The target is small ribosomal subunit protein bS16 from Sorangium cellulosum.

Target sequence: MAVHIRLARAGTKKTPFYRIVVADQRSPRGGRFIERLGTYDPRRTEIRLDVPRVRHWISNGAQPTHTVALLLKHPGLAQAAAPADAAK

Starting nanobody, numbered sequentially like the target: QVQLVESGGGLVQAGGTLKLSCAASGSIDNIVAEAWYRQAPGKQRELVASIFGTTWLIYADSVKGRFTISKDNAENTLYLRMNSLKPEDTAVYYCKADKQEGDEEEEYWGQGTQVTVSS

The two are predicted to dock like this:
């Protein structure tokens, strides 16, 4: 039961908008997902990400896709990929 | 489908500058990330720099302060400006684009361009 953090297409064919979501690898049907973690709006050049929730899911074994992994390498988001036990 | 064509490689002396280009064509809507990778002989391909969207820049530690990634959206061209080149930067440089089609990710790679830095 692999859980992935991936982009999910929203918006229209000519005006794409993306959600960043947690989804079961085996259930891509109809774009269903477990939780929305953020959005990417290419028209506004905006990325919004719920860093605490991303950290939670990664600490529980969620696997980012290639695109999300690149996003998470950004310096402002690097902590989102770290285990959640840093607050000791 | 996306076509990526790199150019701008060549032979340069240490301390020199090169600017690589990667022209994108075809179905280029929904490209969400673009990157430069390099592969030296006998080594694994490694990330050099990446841009997500227009403002999210990532650099490998070995190139920070020397290389600059940028994109010209009007020309659909990704650039890598390489300053203060070192022999260690010698590699084939590859352009990559990540395209999001619905819920699927597609990777597209260019053919590579050789950069050789002599002492």
């Amino acid at each position: 039961m692999a859980v992935h953090i991936r982009l999910a297409r929203a918006g229209t064919k000519k005006t794409p908008f993306y959600r960043i979501v947690v989804a079961d690898q085996r259930s891509p049907r109809g774009g269903r997902f477990i939780e929305r973690l953020g959005t990417y709006d290419p028209r506004r050049t905006e990325i919004r990400l719920d860093v605490p929730r991303v950290r939670h899911w990664i600490s529980n074994g969620a696997q980012p896709t290639h695109t999300v992994a690149l996003l998470l390498k950004h310096p402002g988001l690097a902590q989102a990929a770290a285990p959640a036990d840093a607050a000791k | 489908q996306v076509q990526l064509v790199e150019s701008g490689g060549g032979l340069v002396q240490a301390g020199g500058t090169l600017k690589l280009s990667c022209a994108a064509s075809g179905s280029i809507d929904n490209i969400v990330a673009e990157a430069w990778y390099r592969q030296a002989p006998g080594k694994q391909r490694e990330l050099v720099a990446s841009i997500f969207g227009t403002t999210w820049l990532i650099y490998a530690d070995s190139v920070k302060g020397r290389f600059t990634i940028s994109k010209d959206n009007a020309e659909n061209t990704l650039y890598l400006r390489m300053n203060s080149l070192k022999p260690e930067d010698t590699a084939v440089y590859y352009c990559k684009a990540d395209k999001q089609e619905g819920d699927e990710e597609e990777e597209y790679w260019g053919q590579g361009t050789q950069v050789t830095v002599s002492s």

All structures and outcomes here are computed predictions, not measurements.

## Variant 1: F52Y and Q100R

Introduced into the starting nanobody, F52Y in CDR2 and Q100R in CDR3 produce a predicted loss in binding. The pair adds a hydroxyl and a positive charge, but neither design docks confidently, so contacts cannot explain the result. The start remains the running best.

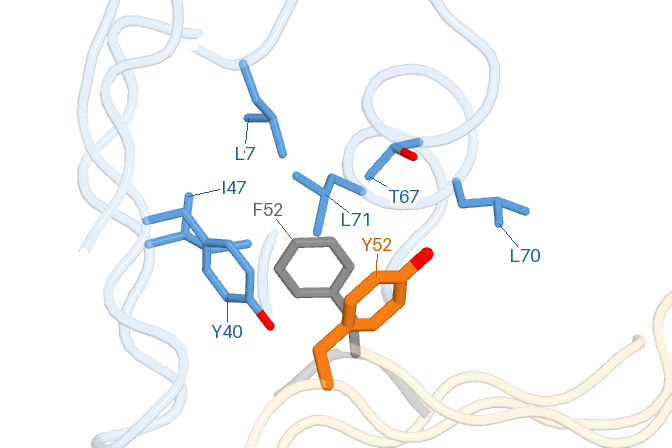
F52Y near target L7, Y40, I47 and L71, with the old side chain gray, the new one orange and target residues blue, as in all close-ups. Dashes in these pictures mark polar contacts in a single prediction; the text goes by what most predictions agree on, which may be fewer bonds.

## Variant 2: S50D and D103E

For S50D in CDR2 with D103E in CDR3, the predicted change in binding is a decrease. One substitution adds an acid and the other lengthens one, with no reliable pose to show which matters.

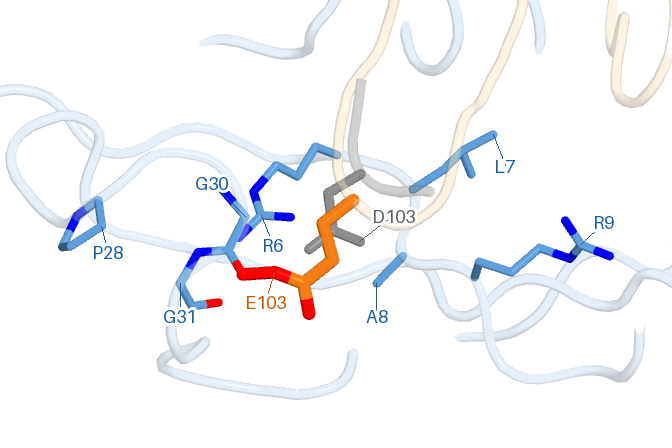
D103E near target R6, A8, R9 and G30.

## Variant 3: E34M and F52T

E34M in CDR1 and F52T in CDR2 together disfavor binding in the model. The binder gives up a charge and an aromatic ring, and its placement remains uncertain.

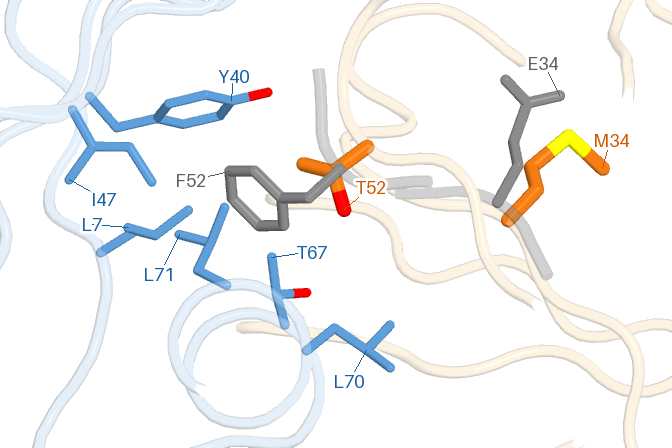
F52T and E34M, with target Y40, I47, L70 and L71.

## Variant 4: S50Q

Here S50Q is examined alone, and predicted binding is diminished. Glutamine is longer than serine and still polar, but without a trustworthy pose the cause is unclear.

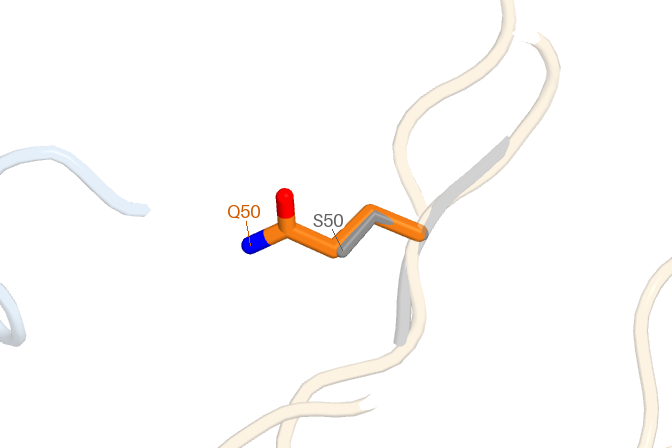
S50Q, with the old binder overlaid on the new pose and no target residue close enough to draw.

## Variant 5: V32H and E105S

V32H in CDR1 and E105S in CDR3 likely make a looser binder, by prediction. A small hydrophobic side chain becomes a polar ring and an acid disappears, again with no dependable contacts to compare.

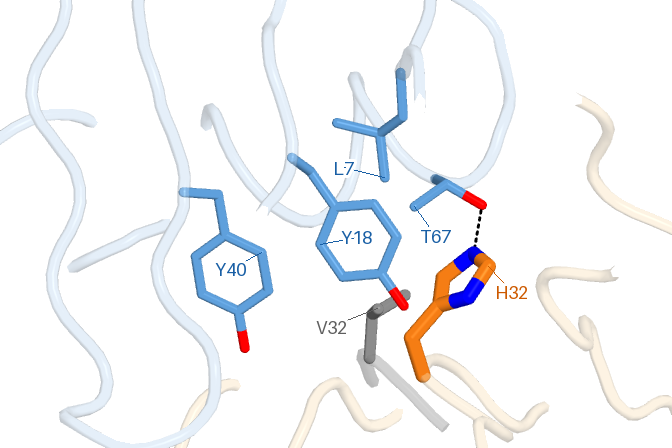
V32H near target L7, Y18, Y40 and T67.

## Variant 6: G53R

Introduced into CDR2, G53R produces a computed loss in binding. Glycine allows backbone shapes that other residues resist, which may matter here, though the pose is too uncertain to tell.

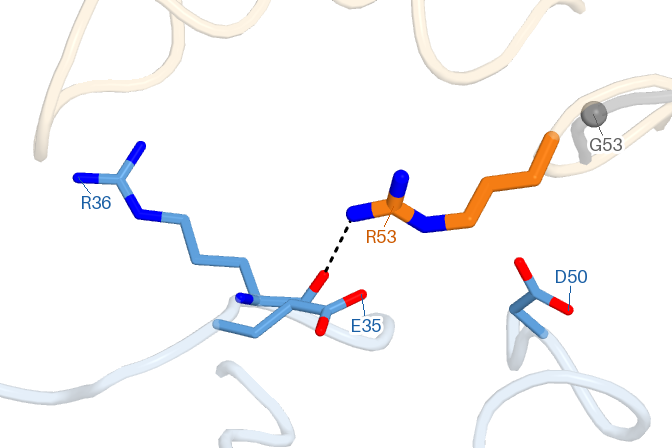
G53R near target E35, R36 and D50, with the old binder overlaid on the new pose.

## Variant 7: G53K

With G53K, predicted binding decreases. Lysine, like arginine, puts a long, positive side chain where there was none, and it too yields no convincing pose. The starting design is still the running best.

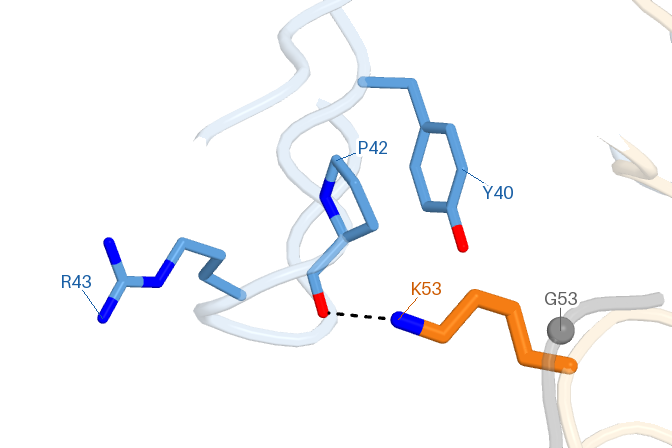
G53K near target Y40, P42 and R43, with the old binder overlaid on the new pose.

## Variant 8: I58F

I58F in CDR2 favors binding in the prediction. The nanobody now docks confidently, with F58 lying against K73 on a target helix. A flat ring suits the long hydrocarbon stem of lysine and may help settle the pose, although there are no reliable isoleucine contacts for comparison. This variant becomes the running best.

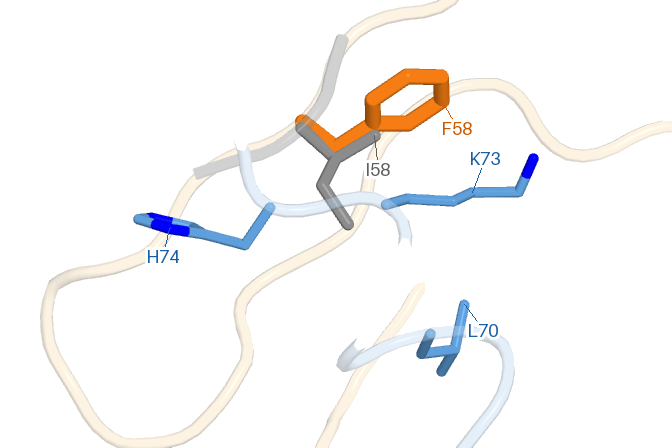
I58F near target L70, K73 and H74.

## Variant 9: N30D and D98Y

Next come N30D in CDR1 and D98Y in CDR3, and predicted binding is enhanced. D30 keeps the asparagine's hydrogen bond to target Y18 and adds a salt bridge to target R9. Y98 gives up the aspartate's hydrogen bond to target T67, but spreads across H66, T67 and L70 on the helix.

Elsewhere, binder S50 and F52 reach target L70 and the G53 backbone bonds to target Y40, while binder V32 leaves T67. Charge pairing and broader packing are both plausible causes, and neither substitution is tested alone. Both are carried forward.

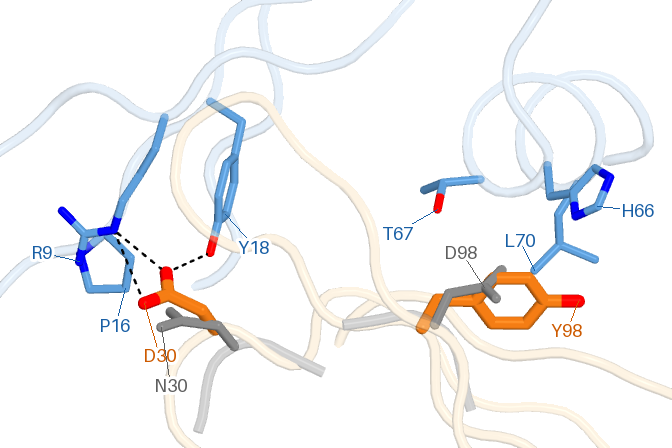
D98Y and N30D, with target R9, Y18, H66, T67 and L70.

## Variant 10: S50A and F52Y

S50A with F52Y is expected to bind more loosely than the running best. Alanine touches target L70 just as serine does. Binder F52 sits among target Y40, T67, L70, L71 and H74, whereas tyrosine loses T67 and H74. Its hydroxyl may fit this largely hydrophobic patch poorly, though S50A could contribute too.

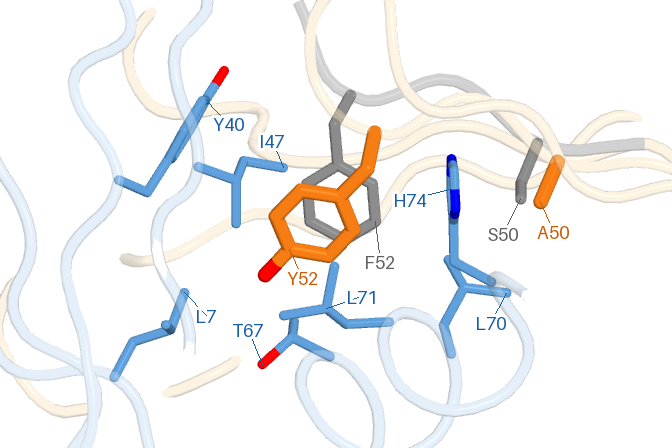
F52Y and S50A, with target Y40, T67, L70, L71 and H74.

## Variant 11: F52T and E104Y

Added to the running best, F52T and the CDR3 substitution E104Y produce a predicted loss in binding. Of the patch that phenylalanine covers, threonine reaches only target L71. Binder E104 forms a salt bridge with target R29, while tyrosine merely grazes S27 and P28.

Binder V32 picks up target Y40 and T67, and binder E105 bonds to target H66 as E107 loses its packing there. These shifts apparently cannot offset losing the ring, the charge or both.

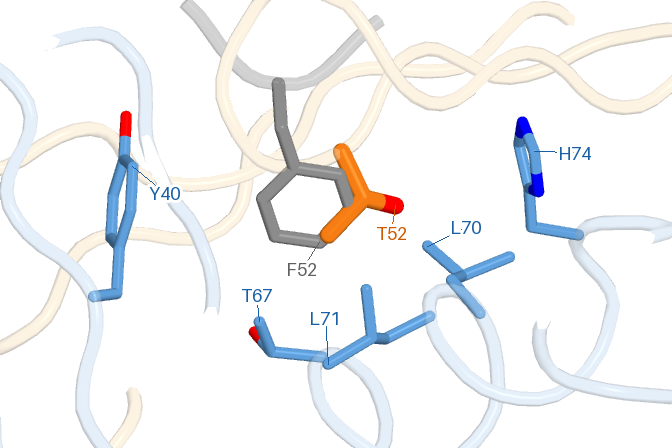
F52T near target Y40, T67, L70, L71 and H74.

## Variant 12: W56F

For W56F in CDR2, the computed outcome is essentially no change in binding. Both rings rest on target I47 and H74, and phenylalanine also meets T45. The backbone hydrogen bond to H74 passes from binder position 56 to L57, while binder E104 loses its salt bridge to target R29. The smaller ring seems adequate but offers no net gain, so W56 stays.

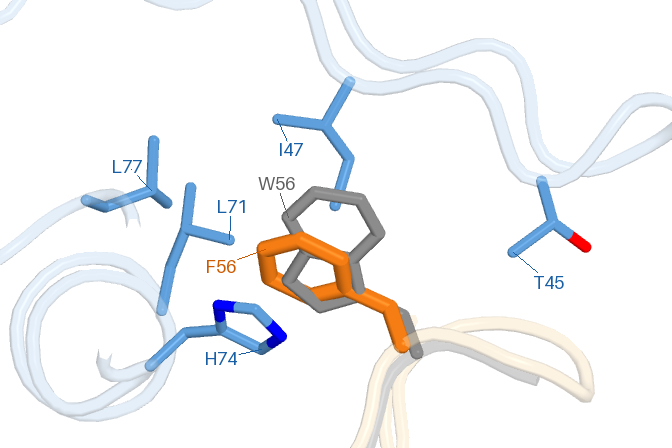
W56F near target T45, I47, L71 and H74.

## Variant 13: F52L and L57I

F52L and L57I, both in CDR2, disfavor predicted binding. At binder position 57, either side chain only brushes target H74 and P75. L52 holds target L70 and L71 and adds I47, but loses Y40, T67 and H74. New packing of binder V32 on T67 and W56 on L71 does not rescue the pair. The likelier cause is position 52, where hydrophobicity alone may not replace a broad ring.

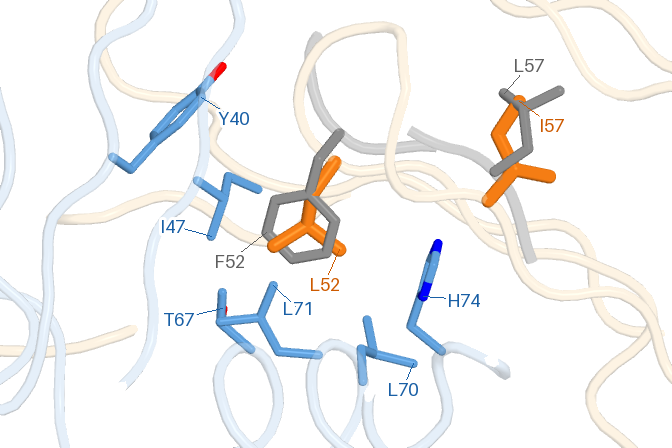
F52L and L57I, with target Y40, I47, L70, L71 and H74.

## Variant 14: T55V

The next substitution is T55V in CDR2, which enhances binding in the model. Threonine hardly reaches target T45, whereas valine, similar in shape but with a methyl replacing the hydroxyl, packs against it.

The surrounding interface shifts as well. Binder V32, F52 and W56 gain target T67, L7 and Y40, respectively. Binder L47 and F52 leave target L70, and the G53 backbone loses its bond to Y40. The benefit may come from this reseating as much as from the nonpolar contact. V55 joins the running best.

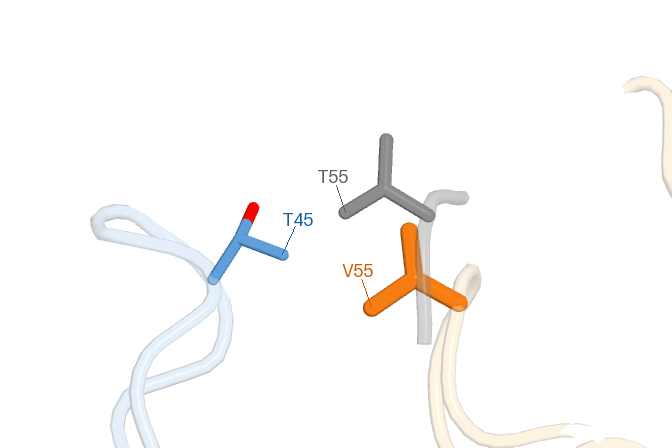
T55V beside target T45.

## Variant 15: V55K and G102A

V55K with G102A in CDR3 probably loosens binding, according to the prediction. Lysine still lies against target T45. Binder G102 makes a backbone-to-backbone hydrogen bond with target R9, which alanine loses, perhaps because its methyl changes the loop's shape.

Much of the previous reseating also reverses: binder V32 leaves target T67, and F52 returns to L70 while losing L7 and Y40. Either substitution could be responsible.

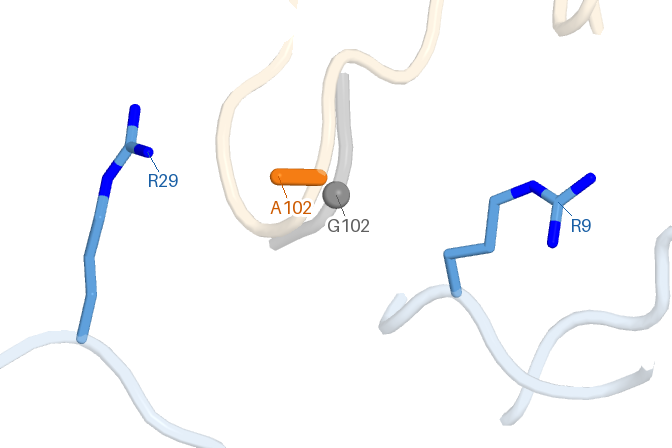
G102A near target R9 and R29.

## Variant 16: G53Y

Introduced into the running best, G53Y produces a large predicted loss in binding. Locally it looks attractive: glycine scarcely meets target Y40, while tyrosine packs against Y40 and P42 and makes a backbone hydrogen bond to Y40.

However, binder D30 loses its bond to target Y18, V32 leaves T67 and F52 leaves L7, with only some E107 packing on target H66 gained elsewhere. Together with the arginine and lysine results, this suggests that bulk at position 53 disturbs the wider fit.

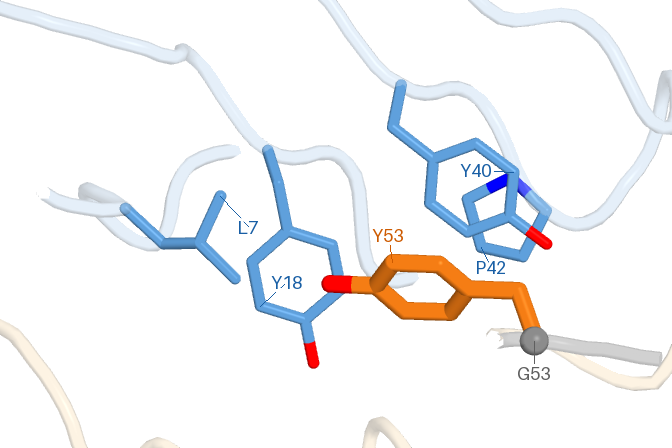
G53Y near target L7, Y18, Y40 and P42.

## Variant 17: E104P

With E104P, predicted binding decreases sharply. Glutamate packs against target R29 and pairs with its charge, while proline makes only glancing contact. The binder's G102 backbone bonds to R29 instead, and its L47 and E107 gain some packing, but D30 loses its bond to target Y18 and V32 leaves L7 and T67.

The W56F variant loses the same salt bridge at no net cost, so proline's backbone constraint may well add to the damage.

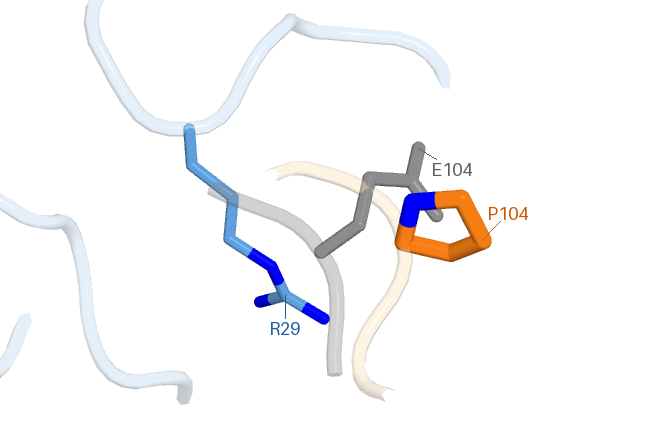
E104P beside target R29.

## Variant 18: W56Y and D103L

W56Y and D103L together strongly disfavor binding in the model. Binder W56 by now spans target Y40, T45, E46, I47, L71 and H74. Tyrosine hydrogen bonds to the backbone of T45 and I47, but packs only against I47 and H74.

Binder D103 forms a salt bridge with target R6 and a hydrogen bond to the G30 backbone. Leucine can make neither, and rests against target A8, R29 and G30. Binder V32 and Y98 also leave target T67, while L47 regains L70. Since phenylalanine is tolerated at position 56 in an earlier background, D103L is the stronger suspect, though it is not isolated.

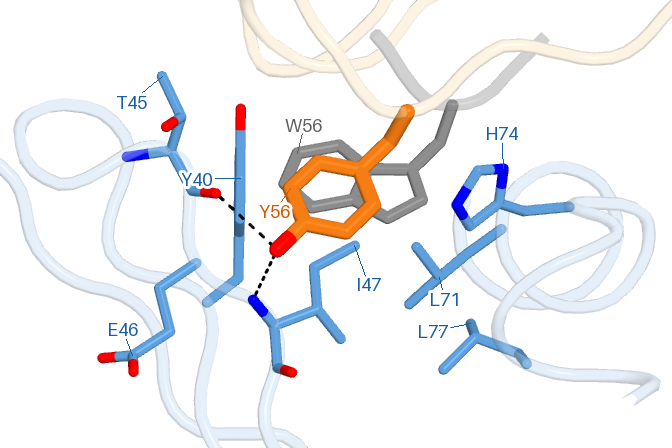
W56Y near target Y40, T45, E46, I47, L71 and H74.

## What the target wants

The overall best is variant 14, which carries N30D, T55V, I58F and D98Y. It has a confident modelled interface and is predicted to bind far better than the start.

Final sequence: QVQLVESGGGLVQAGGTLKLSCAASGSIDDIVAEAWYRQAPGKQRELVASIFGTVWLFYADSVKGRFTISKDNAENTLYLRMNSLKPEDTAVYYCKAYKQEGDEEEEYWGQGTQVTVSS

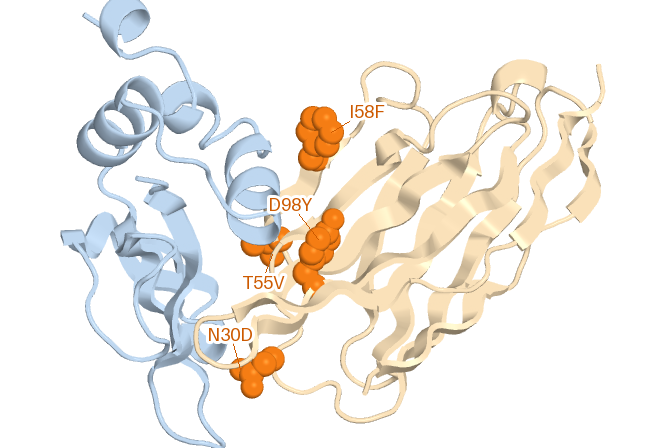
The final complex, with the target pale blue, the binder pale orange and side chains that differ from the start as orange spheres.

The predictions favor aromatic and nonpolar side chains against the target's helix and neighboring strands. Binder F52 sits among target L7, Y40, I47, T67 and L71, and every variant replacing it fares worse, though always alongside another substitution. Binder W56, where phenylalanine also appears workable, covers target I47 and H74. Binder F58 meets target K73, Y98 lies along H66, T67 and L70, and V32 and V55 supply compact packing on L7 and T45, respectively.

Against the target's arginines, the predictions favor acids: binder D30 for R9, D103 for R6 and E104 for R29. Binder E105 and E107 add hydrogen bonds around target H66, while Q100 and G102 bond to the backbone of target L7 and R9.

The clearest things to avoid, on these predictions, are a bulky residue in place of binder G53 and proline at 104. Keeping G102 and the CDR3 acids also looks prudent, as does distrusting a new local contact that comes at the expense of the rest of the interface.